Mutating a minibinder against a Pseudonocardia cyclic nucleotide-binding domain-containing protein

The surface this binder covered was mostly helical, with strands and loops alongside, and it mixed nonpolar side chains with polar and charged ones. It belonged to a cyclic nucleotide-binding domain-containing protein from Pseudonocardia. All structures and binding outcomes here were computed rather than measured.

Target sequence, possibly one domain of the protein: MARELDRRSTVQDVPGGTVLLRQRSAVDDLIVLVRGRIATLIDFAGTGDLVVETTEESGRAFGWSGLVAPGRATATLRADADSRILRLPIAVVRDGPPRWTAAVCGLVAGALADRTRDLQARWALPASEPVEAPRNA

Starting minibinder, 69 residues: MSEAIEAFKRQLEAIMASGENVRERLREFGRDVARALSRAVKRGDKDLAFELGNEMEQEFLKQLVKARR

The predicted pose of the binder on its target:
Amino acid sequence: MARELDRRSTVQDVPGGTVLLRQRSAVDDLIVLVRGRIATLIDFAGTGDLVVETTEESGRAFGWSGLVAPGRATATLRADADSRILRLPIAVVRDGPPRWTAAVCGLVAGALADRTRDLQARWALPASEPVEAPRNA
Amino acid sequence: MSEAIEAFKRQLEAIMASGENVRERLREFGRDVARALSRAVKRGDKDLAFELGNEMEQEFLKQLVKARR
């Protein structure tokens, strides 16, 4: 599975501060974090970008909305540290063999579990701090 | 199918609005969504799997923003 993804993917190193995907823009690639830190930001109704999540988890996938019409980003993704990512073309994933669909859906299930934990943590705190997770600690 | 997705959305909103046993109910909710994704994949229903994942991701992100207040 990982070797097939390697053949169909592009590895990219980006410096911290790089915007990987802008909210409402067309999504051409799924993005998988190999190493580094990615922030997810959402601007609801012009209120300005809010950081809703930050992750350092290797293997975390983004850009899921590219697989569903109209294929536009639901959030902005920004590298908050120097990062290495994999880019998988949406067309390859959408039109690929069933095992690619299963693998990508497994990544989504993992992302949903992470968001569940984020909601649990934020329920107990005022909205004044980013999600607190010990990095490698 | 869209009815099932809307039911999940309403369930998540109800959990967050109630304030009762939120952590436990969210854990169970997350497992229910993951099972629905797995079933769609096993049936080869790509459209449902992708739509369900996308809609739930959007809904979770919306709730995370609300929780920041």

Every mutation was made in the binder, on the running best, which at first was the starting design.

1. The G53W mutant, in helix 3, was set against the running best, and its predicted binding was inferior. Neither design could be placed reliably on the target, so no contact explained the cost of the bulky ring. G53 stayed.

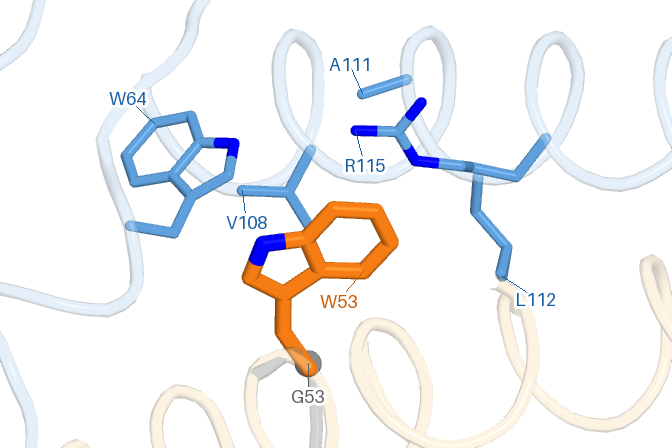
G53W near target W64, V108, A111, L112 and R115, with the old residue gray, the new one orange and target residues blue. Each close-up shows one of several predicted models, with close polar atoms joined by dashes; the text goes by what most predictions agree on, which may be fewer bonds.

2. For V65I, in helix 3, the predicted verdict was an equivalent binder. The branched side chain gained one carbon, the binding mode remained uncertain, and the mutation was not kept.

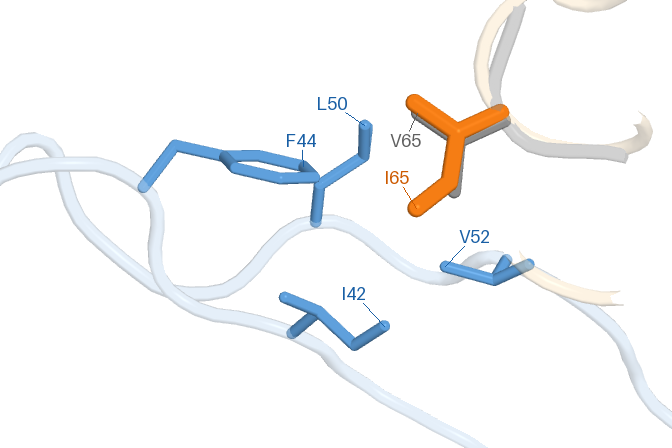
V65I with target I42, F44, L50 and V52.

3. F60D, in helix 3, versus the running best: the computed advantage went to the running best. Trading an aromatic ring for a carboxylate may have cost hydrophobic packing, but neither design docked convincingly enough to tell. F60 stayed.

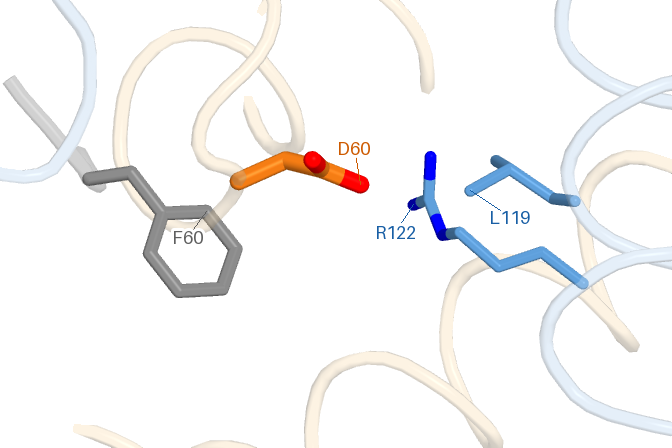
F60D with target L119 and R122, the old binder superimposed on the new pose.

4. With L26Q, in helix 2, binding was predicted to be about as strong as in the running best. Neither leucine nor the polar amide gave a dependable interface to interpret, and L26 stayed.

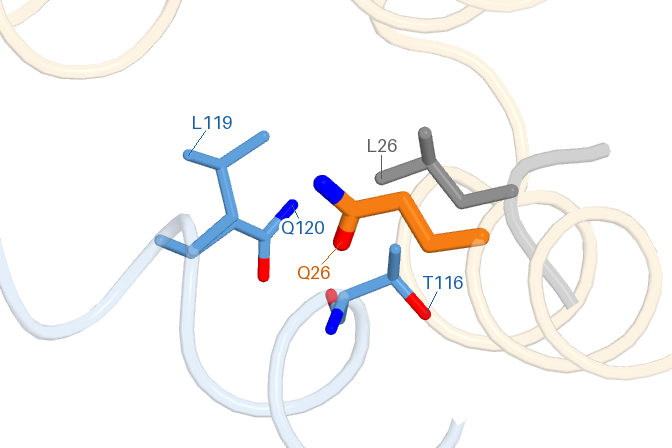
L26Q with target T116, L119 and Q120.

5. The E57S mutant, in helix 3, was compared with the running best, and its modelled binding was about the same. Replacing the acid with a small hydroxyl left the placement unresolved, and the starting design stood.

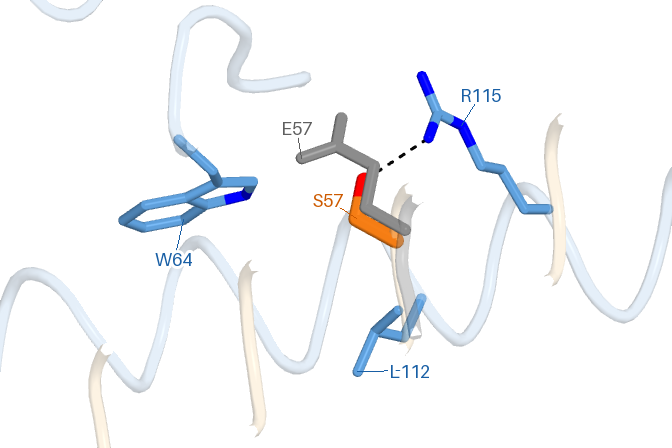
E57S with target W64, L112 and R115.

6. For E57N, at the same position, the predicted verdict was an improved binder. The binder now took a defined position, with N57 lying against target W64, L112 and R115 and hydrogen bonding to that arginine through both side chain and backbone. Serine had also removed the charge without helping, so the amide's reach and hydrogen bonding probably mattered. E57N was carried forward.

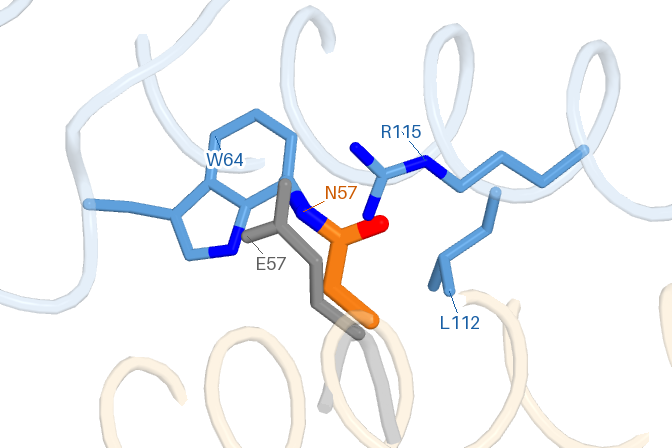
E57N with target W64, L112 and R115.

7. N54D, in helix 3, versus the running best: predicted binding favored the running best. N54 had rested against target W64, S65 and V68, whereas the mutant had no reliable placement. Aspartate has nearly the same shape, which suggested that this uncharged patch tolerated a negative charge poorly. N54 stayed.

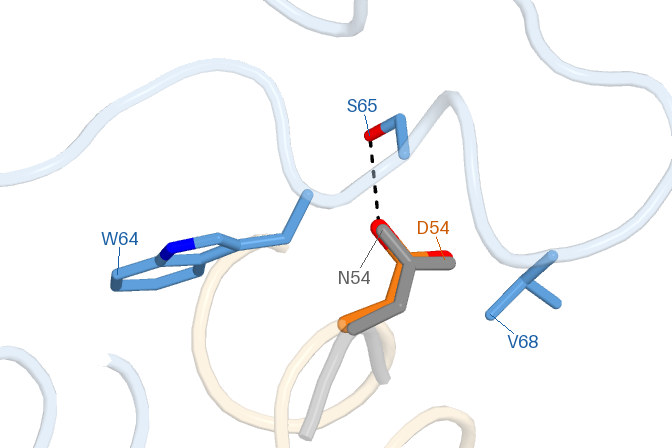
N54D with target W64, S65 and V68.

8. With R25Y in helix 2, plus N57D and V65T in helix 3, modelled binding was far weaker than in the running best. Beforehand, R25 had made no consistent contact, N57 had hydrogen bonded to target R115, and V65 had touched target F44 and V52. Afterward, the docking was uncertain. Putting an acid back at position 57 was a plausible cause, but no mutation was isolated. All three were dropped.

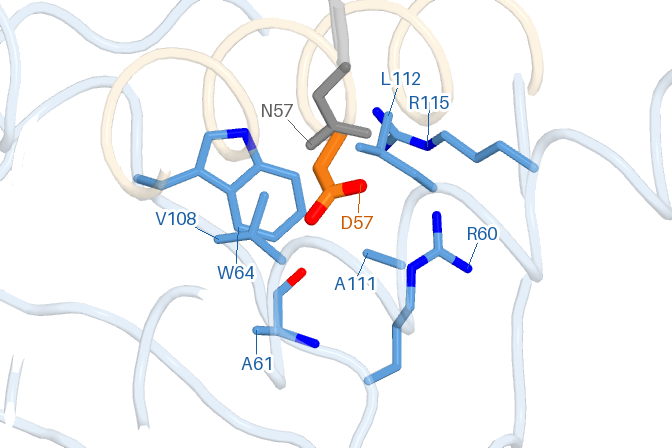
N57D with target W64, V108, A111, L112 and R115, the mutant superimposed on the earlier design's pose.

9. The A34T mutant, in helix 2, was set against the running best, and its predicted binding was far superior. A34 had made no lasting contact, and T34 only grazed target A109 and L112, too little to explain the gain. Elsewhere, though, binder V33 now met target L112, and binder N57 gained hydrogen bonds to the backbone of target V108 and L112. Threonine may have helped indirectly by adjusting how the helices sat. A34T was kept.

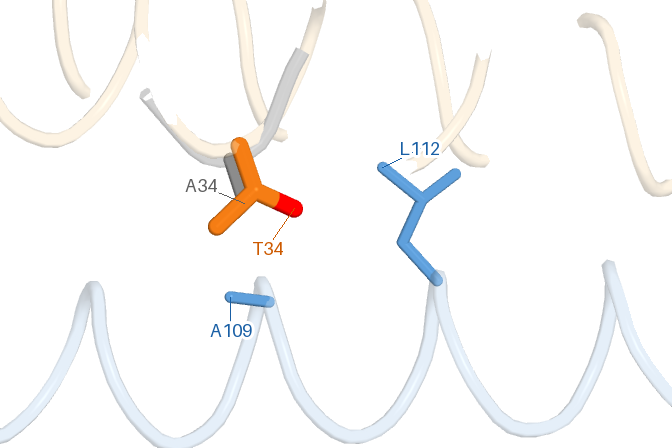
A34T with target A109 and L112.

10. For G30S, in helix 2, the computed verdict was an improved binder. Glycine had merely brushed target T116, while serine sat against it and formed a hydrogen bond. A small hydroxyl apparently suited the gap beside this polar partner. G30S joined the running best.

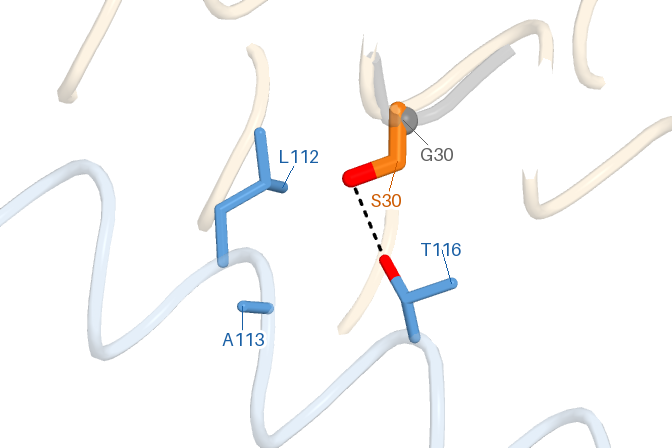
G30S with target L112, A113 and T116.

11. R23P, in helix 2, versus the running best: the predicted advantage lay with the running best. Proline preserved the backbone hydrogen bond to target Q120 but lost arginine's packing against that residue. That loss, or proline's constraint on the helix, could have been responsible. R23 stayed.

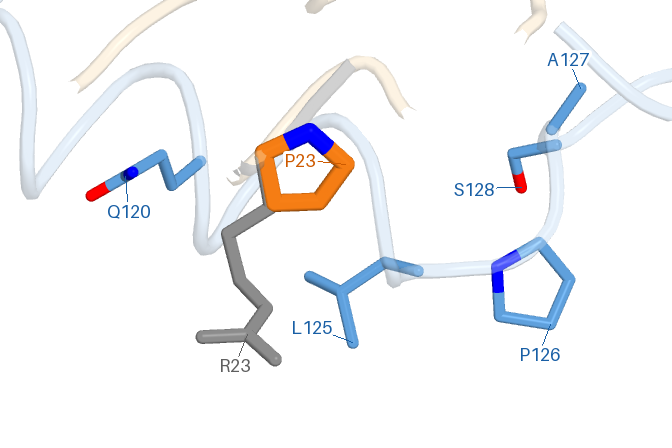
R23P with target Q120, L125, P126, A127 and S128.

12. With F50K, in helix 3, binding was predicted to be far weaker than in the running best. F50 had nestled against target L67, T101 and C105, and the mutant no longer docked reliably. This largely nonpolar patch probably needed the ring's surface and offered little to compensate for burying a charge. F50 stayed.

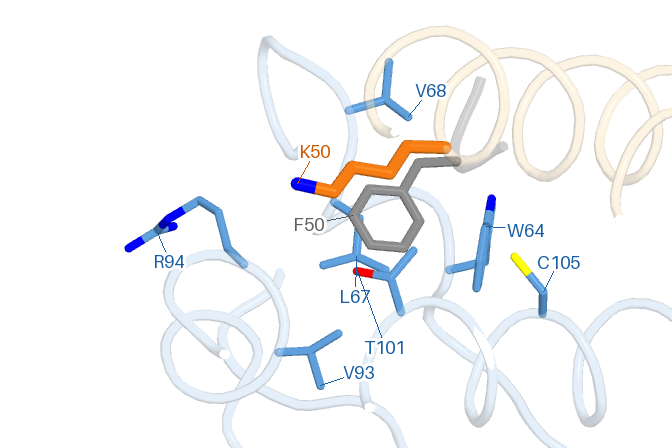
F50K with target residues including L67, V93, T101 and C105.

13. The mutant combining L64M, V65I and A67L, all in helix 3, was compared with the running best, and its modelled binding was superior. M64 kept leucine's contacts with target R115, D118, L119 and R122 and also reached target E53. I65, like valine, touched target F44 and V52. L67 added target L119 and W123 to alanine's contact with R122, while binder L61 lost touch with target T40. Longer side chains plausibly covered more surface, but the credit could not be divided; V65I alone had been neutral, though in a design with no settled placement. All three were carried forward.

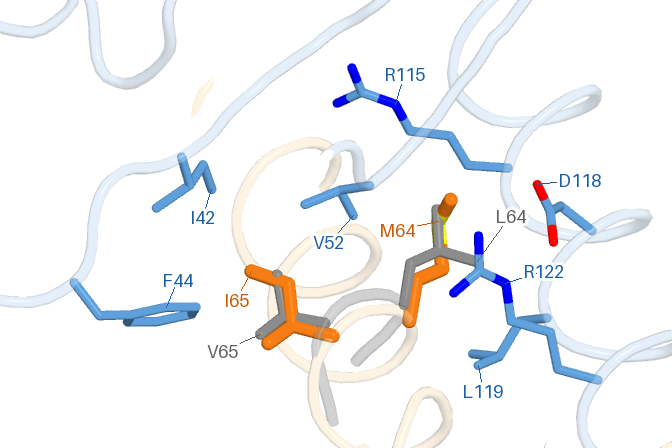
L64M and V65I with target I42, F44, V52, R115, D118, L119 and R122.

14. For K46E, Q58R and F60Q together, all in helix 3, the predicted verdict was an impaired binder. E46 traded lysine's hydrogen bond to the backbone of target R94 for one to target T101, and R58 only skimmed target T74, where glutamine had packed. Q60 hydrogen bonded to target T116 and the backbone of target L112, but lost the ring's packing with target T116 and L119. Binder G53 and M56 gained contacts, while binder R23 lost packing and binder S30 lost its hydrogen bond. The new polar contacts seemingly did not repay the losses, although no single mutation could be blamed. None was kept.

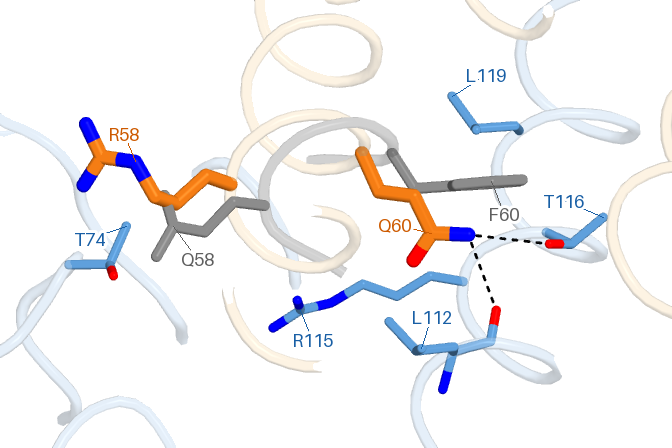
F60Q and Q58R with target T74, L112, R115, T116 and L119.

15. L61N, in helix 3, versus the running best: the running best held a large computed advantage. L61 had lain against target I42, V52 and R115. Asparagine still touched the first two and hydrogen bonded to the arginine. Binder L37 and N54 gained contacts, but binder R23 and V33 lost some packing, and binder N57 lost its bond to the backbone of target V108. An amide was probably a poor match for the nonpolar strand residues. L61 stayed.

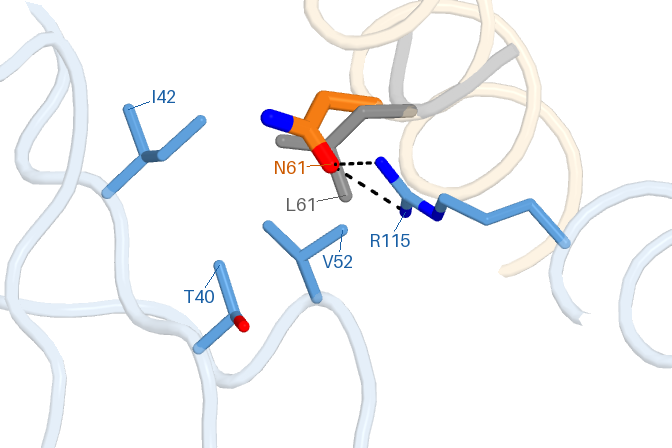
L61N with target T40, I42, V52 and R115.

16. With L61N, Q63H and R68M, all in helix 3, predicted binding was far weaker than in the running best. N61 again hydrogen bonded to target R115, but lost leucine's contact with target V52. H63 touched target L119, as glutamine had. M68 removed a positive charge beside target R122 and added contact with target V52. Binder V33, N54 and N57 each lost an interaction. Given its effect alone, L61N was the likely cause, and the other mutations did not rescue it. All were dropped.

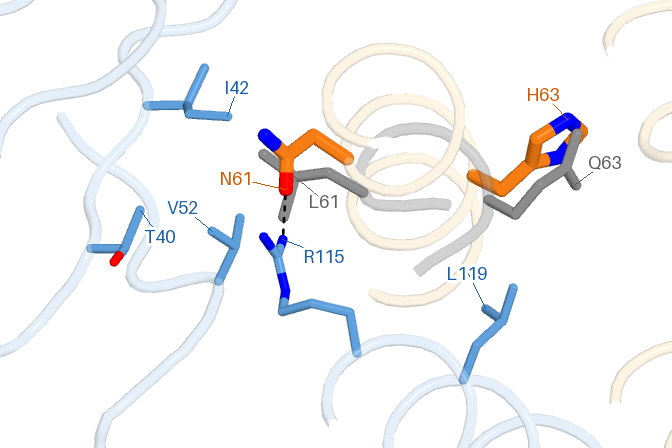
L61N and Q63H with target T40, I42, V52, R115 and L119.

The overall best was mutant 13, carrying G30S, A34T, E57N, L64M, V65I and A67L. It had a confidently modelled interface and was predicted to bind far better than the starting design.

Final sequence: MSEAIEAFKRQLEAIMASGENVRERLREFSRDVTRALSRAVKRGDKDLAFELGNEMNQEFLKQMIKLRR

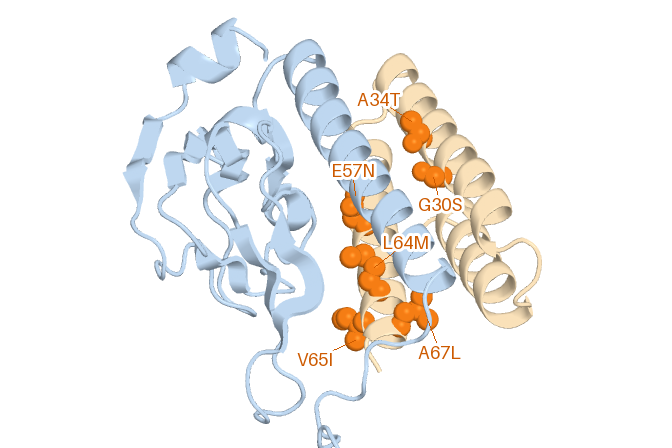
The final complex, with the target pale blue, the binder pale orange and side chains that differ from the start as orange spheres.

The predictions favored a binder that laid hydrophobic side chains from helix 3 along the target: F50 on target L67, T101 and C105; F60 on target L112 and L119; and L61 on target I42 and V52. Toward that helix's end, M64, I65 and L67 were favored as a group, covering target F44, V52, L119, R122 and W123.

Among the binder's polar residues, they favored neutral amides at 54 and 57, both beside target W64, with N57 bonding to the target backbone. On helix 2 they favored serine at 30 facing target T116, threonine at 34 on the fringe of the contact, and arginine over proline at 23. The changes to avoid, by these predictions, were tryptophan at 53, acids at 54 and probably 57, and polar or charged replacements at 50, 60 and 61, even where they offered a new hydrogen bond.